Designing a minibinder against a Pectobacterium S4 domain-containing protein

Target, an S4 domain-containing protein from Pectobacterium: MVGAEAADAAGKHFERVFQRHNPTEEDHLPLIVDGQAPLALIDFCSQALAEMSRSELRRLIRSGAVRVNTHKETDELAMINPEPGMLLWLGKHHRFIVR

Starting binder, 78 residues: SHYVLIGYARLKKTASLDVLNRLLRGIADNGLYYATSEVDGRPVVDVFVEGDLDEMSDEEFDRLTDLAQRIIERALAQ

The predicted pose of the binder on its target:
């Protein structure tokens, strides 16, 4: 089948993007999470944007604007176990990477 | 910057070539770009769209991130 050809295409695209810059780290702010894990998503988000009220965070989560490792999570009580390299997105403009 | 990160998959250390190939094929079939790397011994696949984040509407960003999520979920489901 064409699995090997797909892998070849992957190599070309990877080489182009990788050689230009490292966009994953360039577009994200570092997030240091307190050592209490697992924690509810709303508490995780609160550590990233401490100035946002819990009511605003709940609305943001429930509206589908929050993603963990690019997967949408709409349950503010979902339990998250942060790991180094985990991505937290609070909409398009607030993107974090766990250290 | 001419590439926007819209998807991210960290595979198991034991992930098969079949899983990886399905993921990369799904990304390419949708006209998207990717980079592969390794974090803590695990293969990682980043999914990108060509464009500028500042010129992309919130709705288009959400649509693209939903698409990337579905591609990843399909590849990992088998």
């Amino acid at each position: 089948m064409v699995g090997a050809e797909a892998a070849d295409a992957a190599g070309k695209h990877f080489e182009r993007v990788f050689q230009r810059h490292n966009p994953t780290e360039e577009d994200h702010l570092p997030l240091i999470v307190d050592g209490q894990a697992p924690l509810a998503l709303i508490d995780f988000c609160s550590q990233a944007l401490a100035e946002m009220s819990r009511s605003e965070l709940r609305r943001l989560i429930r509206s589908g604007a929050v993603r963990v490792n690019t997967h949408k999570e709409t349950d503010e009580l979902a339990m998250i176990n942060p790991e180094p390299g985990m991505l937290l997105w609070l909409g398009k403009h607030h993107r974090f990477i766990v250290r | 910057s001419h590439y926007v990160l819209i998807g991210y998959a960290r595979l198991k250390k034991t992930a098969s070539l079949d899983v990886l190939n399905r993921l990369l094929r799904g990304i390419a079939d949708n006209g998207l770009y990717y980079a592969t790397s390794e974090v803590d011994g695990r293969p990682v696949v980043d999914v990108f769209v060509e464009g500028d984040l500042d010129e992309m509407s919130d709705e288009e960003f959400d649509r693209l991130t939903d698409l990337a999520q579905r591609i990843i979920e399909r590849a990992l489901a088998q």

The site centres on target strands bearing Arg67, Leu87, Trp89 and Arg95, with Thr70, His71, Lys72 and Lys92 in loops. Target helices add Phe14, Phe18, Pro23 and Thr24. The binder meets this partly nonpolar, partly positive surface mainly through its three strands, a loop and helix 2.

All structures and binding effects here are computed, not measured. Each round alters the working design, the best so far. Below, residues belong to the binder unless introduced as the target's.

Round 1. Problem: Ile6 (strand 1) grazes target Thr70 and Trp89, Ala35 (strand 2) rests on target Phe14, and Asp66 (helix 2) forms salt bridges with target Arg67 and Lys72. What does I6T/A35G/D66E do? Solution: Predicted binding is about the same, so the starting design stays. Gly35 and Glu66 make no steady contact, but the binder shifts toward target Pro84 and Gly85, which may compensate.

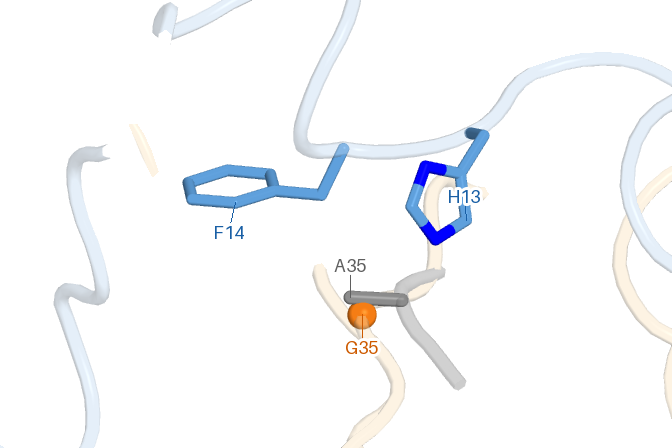
A35G beside target His13 and Phe14, with the old side chain gray, the new one orange and target residues blue. Dashes in these pictures mark polar contacts in a single prediction; the text counts only contacts that most of the models share.

Round 2. Problem: Thr36 (strand 2) has no lasting contact, while Thr65 (helix 2) touches target Trp89 and hydrogen-bonds to target Arg67. How does T36E/T65S fare? Solution: The pair is predicted to strengthen binding and joins the working design. Glu36 stays off the target and Ser65 only leans on target Arg67, to which the Asp62 backbone gains a hydrogen bond. A smaller residue at 65 may let the helix settle better, though neither change is tested alone.

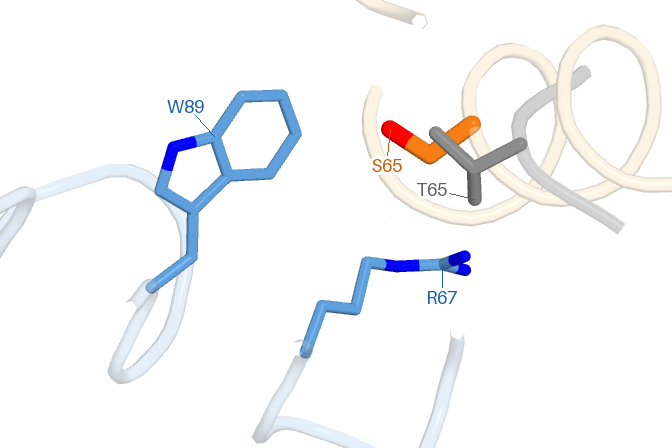
T65S with target Arg67 and Trp89.

Round 3. Problem: Leu5 (strand 1) lies against target Trp89 and bonds through its backbone to target Arg95. Val39 (strand 2) has no steady partner, and Phe48 (strand 3) meets target Phe18. What follows from L5M/V39L/F48Y? Solution: Binding is predicted to strengthen, and all three changes carry forward. Met5 keeps both contacts and adds target His28, Leu39 reaches target Gly85, and Tyr48 meets target Pro23. The longer side chains probably cover more surface together.

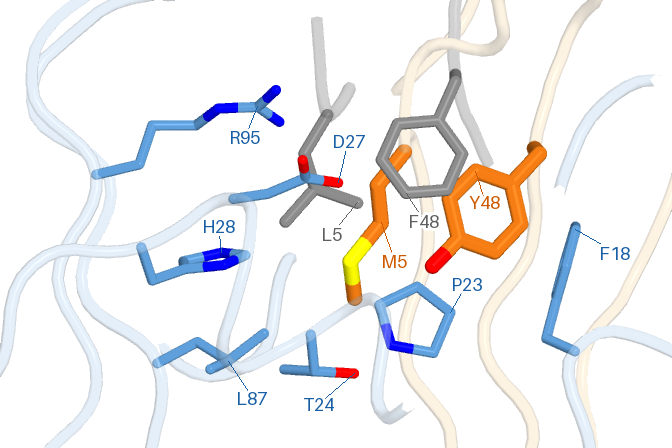
L5M/F48Y among target Phe18, Pro23, His28 and Arg95.

Round 4. Problem: Ser1 (loop) and Arg25 (helix 1) lack steady contacts, and Leu39 sits on target Gly85. What is the effect of S1A/R25D/L39I? Solution: Predicted binding holds level, and the working design stands. Ala1 and Asp25 remain unengaged, while Ile39 only brushes target Thr24, Gly85 and Ile97. A new salt bridge from Arg42 to target Glu83 may offset the looser packing.

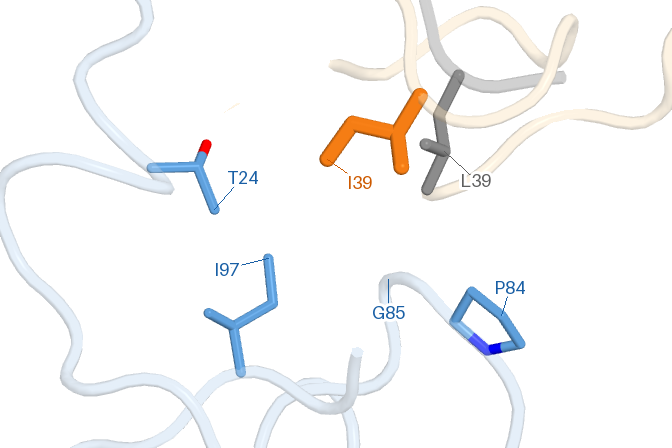
L39I near target Thr24, Pro84, Gly85 and Ile97.

Round 5. Problem: Ala9 (strand 1) has no regular contact. Gln69 (helix 2) touches target His71 and hydrogen-bonds to target Arg67 and the target's Lys72 backbone. What happens with A9F/Q69E? Solution: These changes are predicted to weaken binding greatly and are dropped. No reliable bound arrangement emerges, so contacts cannot explain the loss. Phenylalanine might crowd the binder's own fold, but this round does not separate the two changes.

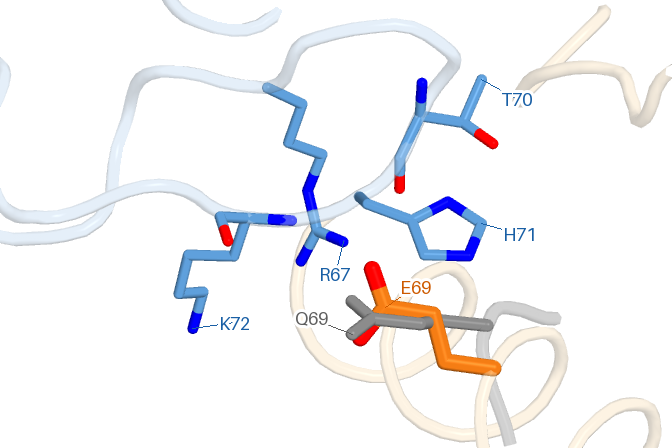
Q69E laid onto the earlier design's pose, with target Arg67, Thr70, His71 and Lys72.

Round 6. Problem: Val4 (strand 1) skims target Arg95, and Glu73 (helix 2) rests against target His71. How does V4Q/E73N compare? Solution: It is predicted to weaken binding and is set aside. Gln4 remains marginal, Asn73 scarcely reaches target His71, and Gln69 trades its two hydrogen bonds for one to target Thr70. This suggests that helix 2 sits less securely.

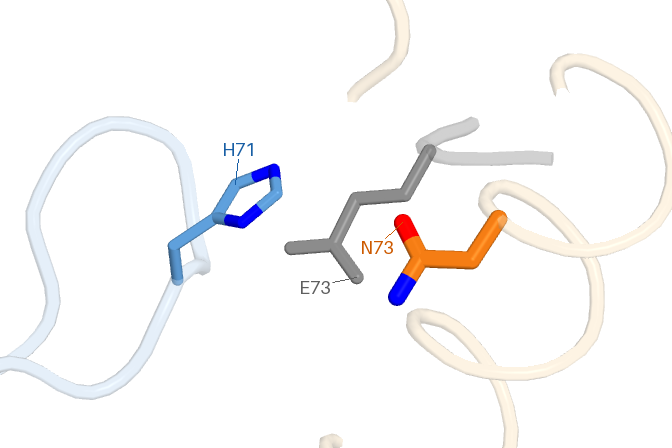
E73N beside target His71.

Round 7. Problem: Val4 lightly touches target Arg95, Asp46 (strand 3) hydrogen-bonds to target Thr24, and Ser65 contacts target Arg67. What does V4W/D46L/S65D bring? Solution: Binding is predicted to weaken sharply, so nothing is kept. Trp4 finds no partner, Leu46 meets target Pro23, and Asp65 forms salt bridges with target Arg67 and Arg95. However, the binder moves and Tyr8 loses target Asn69 and Thr70. The new charge pairs apparently cannot repay the lost strand contacts.

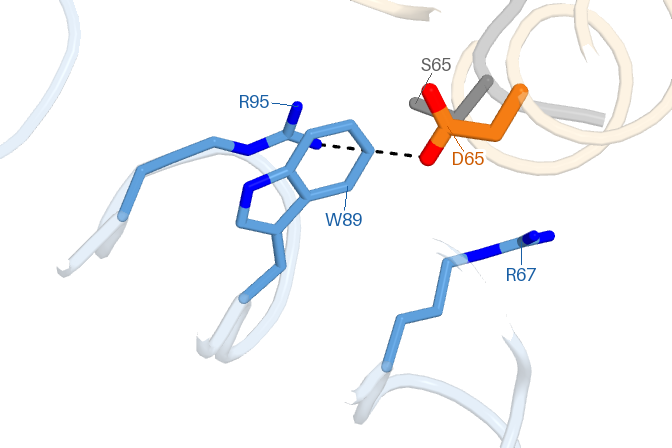
S65D with target Arg67, Trp89 and Arg95.

Round 8. Problem: Asp54 (loop) grazes target Lys92 and His93. In helix 2, Phe61 nestles against target Trp89, Lys92 and Arg95, while Asp62 pairs with target Arg67 and Lys72. What comes of D54L/F61Y/D62A? Solution: The set is predicted to weaken binding greatly and is discarded. In a shifted complex, Leu54 only brushes target His93, Tyr61 adds a hydrogen bond to target Arg95, and Ala62 loses both salt bridges and its backbone bond. Removing two acids near positive target residues is a plausible cause.

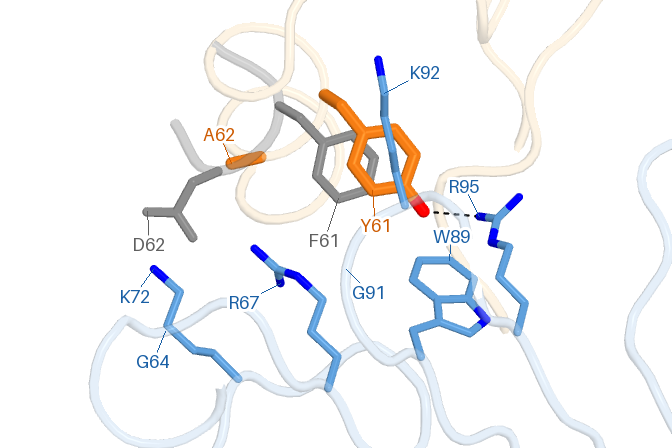
F61Y/D62A among target Arg67, Lys72, Trp89, Lys92 and Arg95.

Round 9. Problem: Val4 skims target Arg95, Asp46 bonds to target Thr24, and Asp66 bridges target Arg67 and Lys72. How does V4Q/D46Y/D66W fare? Solution: Much weaker binding is predicted, and the working design stays. Gln4 remains peripheral, Tyr46 covers target Pro23 and Thr24, and Trp66 hardly reaches target Thr70. The binder shifts, breaking Tyr8's hydrogen bonds to target Thr70 and Gly85. Bulky rings seem poor substitutes for the acids' polar links.

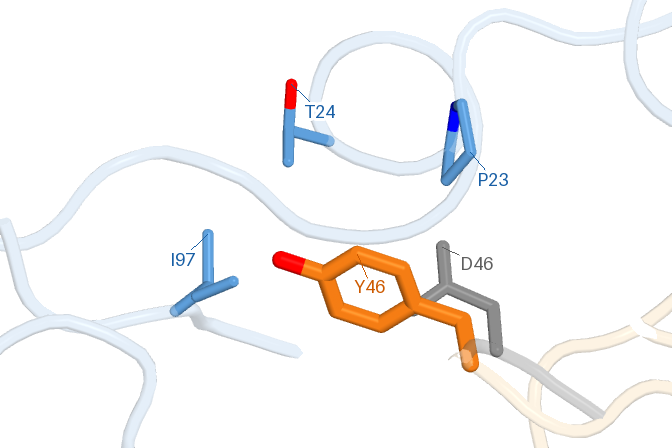
D46Y near target Pro23, Thr24 and Ile97.

Round 10. Problem: Gly7 (strand 1) just reaches target Thr70 and Trp89, and Leu39 lies on target Gly85. What does G7L/L39F do? Solution: It is predicted to weaken binding severely and is not retained. Leu7 touches target Glu25 and Leu87 and makes backbone bonds to target Thr24 and His28. Phe39 spreads over target Pro84, Gly85, Ile97 and Arg99. Yet the binder is displaced and Met5 loses its three partners, suggesting that added bulk pushes strand 1 out of place.

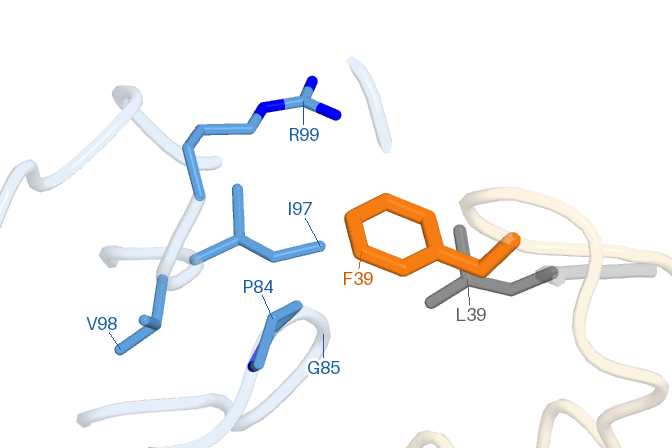
L39F with target Pro84, Gly85, Ile97 and Arg99.

Round 11. Problem: Tyr48 rests on target Pro23, while Leu53 (loop) holds target Lys92 through packing and a backbone hydrogen bond. What about Y48K/L53E? Solution: The pair is predicted to weaken binding and is dropped. As the binder shifts, Lys48 makes no steady contact, and Glu53 keeps the backbone bond but exchanges packing for a salt bridge to target Arg95. The lost nonpolar contact probably outweighs that bridge.

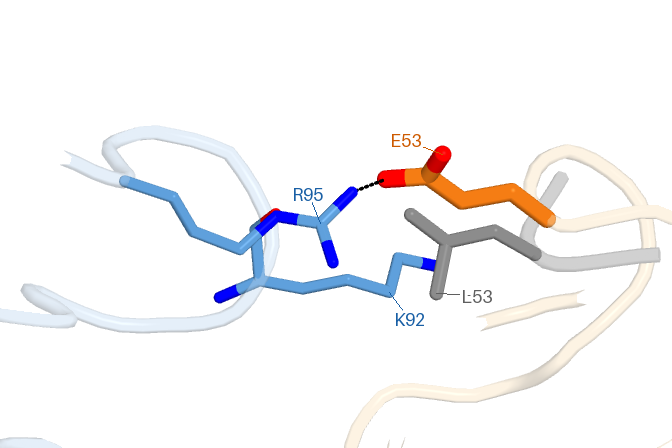
L53E beside target Lys92 and Arg95.

Round 12. Problem: Thr14 (loop) and Ile72 (helix 2) have no stable contacts, whereas Gln69 engages target Arg67, His71 and Lys72. What results from T14S/Q69E/I72W? Solution: Binding is predicted to weaken drastically, leaving the working design in place. The variant cannot be placed on the target with confidence, so the cause is unclear. As in round 5, Glu69 arrives with a large aromatic residue, and their effects cannot be told apart.

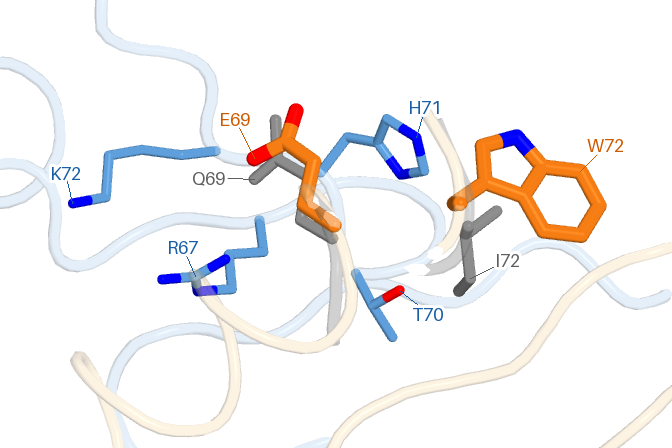
Q69E/I72W overlaid on the earlier design's pose, with target Arg67, Thr70, His71 and Lys72.

Round 13. Problem: Met5 contacts target His28, Trp89 and Arg95, Arg10 (strand 1) hydrogen-bonds to the target's Pro84 backbone, and Tyr33 (strand 2) lacks a steady partner. How does M5Y/R10I/Y33L compare? Solution: The changes are predicted to weaken binding, and none is kept. Tyr5 adds target Thr24 and Leu87, and Leu33 finds target Phe14, but Ile10 disengages. The shifted binder also loses hydrogen bonds from Tyr8 and Asp46, which may cost more than the extra packing provides.

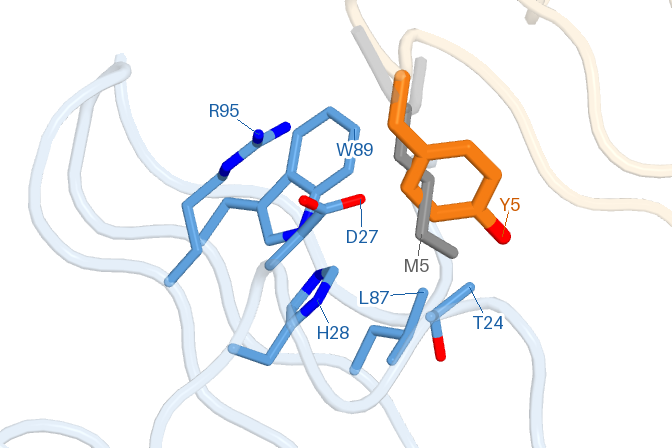
M5Y among target Thr24, His28, Leu87, Trp89 and Arg95.

Round 14. Problem: Ile6 grazes target Thr70 and Trp89, Arg10 bonds to target Pro84, and Gln69 spans target Arg67, His71 and Lys72. What happens with I6L/R10M/Q69N? Solution: Weaker binding is predicted, so the working design remains. Leu6 stays marginal and Met10 finds no steady contact. Asn69 keeps target His71 but hydrogen-bonds only to the target's Thr70 backbone, and a shift costs Tyr8 two hydrogen bonds. Asparagine's shorter reach may contribute.

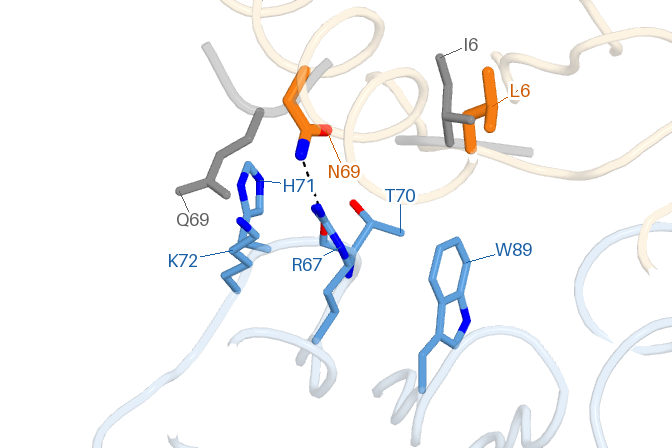
Q69N/I6L with target Arg67, Thr70, His71, Lys72 and Trp89.

Round 15. Problem: Tyr8 (strand 1) lies against target Asn69, Thr70 and Leu87 and hydrogen-bonds to target Thr70 and Gly85. Arg10 bonds to target Pro84, and Gln69 meets target Arg67, His71 and Lys72. What does Y8R/R10M/Q69E do? Solution: This set is predicted to strengthen binding and enters the working design. Arg8 preserves both hydrogen bonds and the contact with target Leu87, while Met10 settles on target Gly85. Glu69 keeps its partners, now making a salt bridge to target Arg67 and a hydrogen bond to target His71. Arg42 also pairs with target Glu83. Glutamate plausibly offers glutamine's reach plus a complementary charge, so the losses in rounds 5 and 12 may reflect its companion changes.

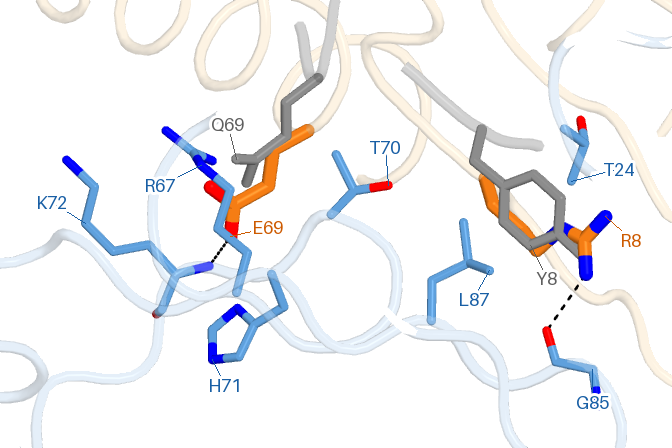
Y8R/Q69E among target Arg67, Thr70, His71, Lys72, Gly85 and Leu87.

Round 16. Problem: Asp46 bonds to target Thr24, Ser65 touches target Arg67, and Asp66 pairs with target Arg67 and Lys72. How does D46N/S65W/D66E fare? Solution: It is predicted to weaken binding greatly and is discarded. Asn46 loses contact, Trp65 adds target Trp89, and Glu66 bridges only to target Lys72. Asp62 also loses its backbone bond. Since D66E was part of a neutral set in round 1, bulk at 65 or the lost bond at 46 may matter more.

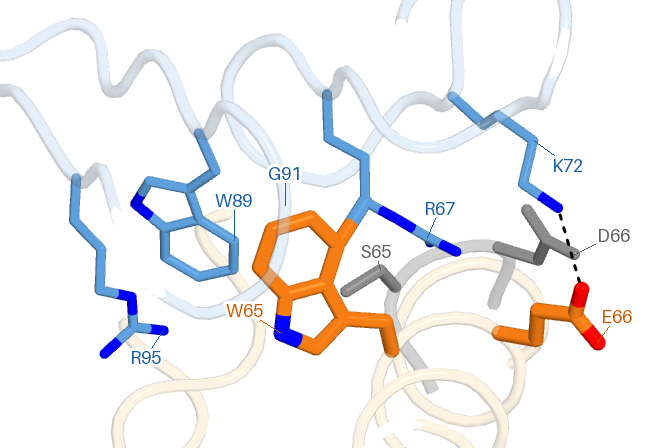
S65W/D66E near target Arg67, Lys72, Trp89 and Arg95.

Round 17. Problem: Met56 (loop) bonds through its backbone to target Lys92. Asp66 and Glu69 both engage target Arg67 and Lys72, and Glu69 also meets target Thr70 and His71. What follows from M56Y/D66Q/E69N? Solution: Binding is predicted to weaken sharply, and the changes are dropped. Tyr56 retains the backbone bond, but Gln66 only skims target Lys72, and Asn69 holds just target Thr70 and His71. Losing the salt bridges of both acids is the likely reason.

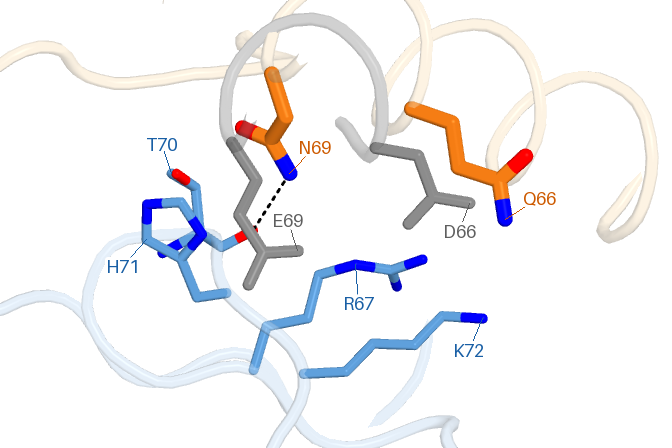
E69N/D66Q with target Arg67, Thr70, His71 and Lys72.

The best design combines rounds 2, 3 and 15, giving L5M/Y8R/R10M/T36E/V39L/F48Y/T65S/Q69E. It is predicted to bind far more strongly than the starting binder, with a confidently modelled interface.

Final sequence: SHYVMIGRAMLKKTASLDVLNRLLRGIADNGLYYAESELDGRPVVDVYVEGDLDEMSDEEFDRLSDLAERIIERALAQ

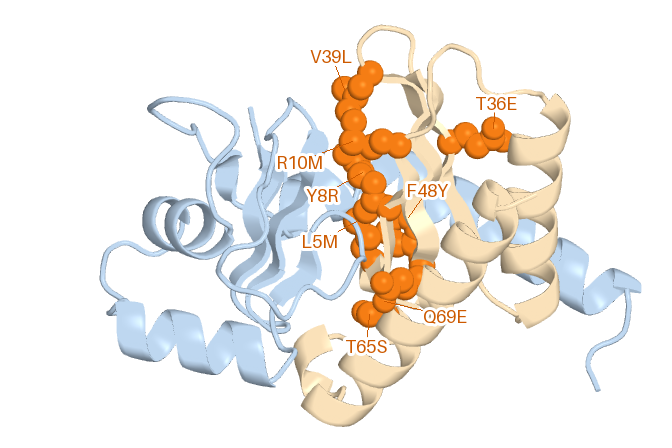
The final complex, with the target pale blue, the binder pale orange and side chains that differ from the start as orange spheres.

The predictions favor an acidic face on helix 2, where Asp62, Asp66 and Glu69 meet target Arg67 and Lys72. Beside them, they favor a small residue at 65 and aromatic Phe61 against target Trp89 and Lys92. On strand 1, long, flexible Met5 and Arg8 cover target Leu87 while their backbones bond to target Arg95 and Thr70, respectively. On strand 3, Asp46 and Tyr48 hydrogen-bond to target Thr24, and the tyrosine ring meets target Phe14 and Phe18. In the loop, nonpolar Leu53 and the Met56 backbone hold target Lys92.

Because changes always come in groups, each positional preference is an inference. The predictions argue against removing the acids at 46, 62 or 66, shortening 69 to asparagine, charging 48 and 53, or adding bulk at 7, 9, 65 or 72. They favor side chains that add contacts while preserving strand 1's backbone hydrogen bonds and helix 2's salt bridges.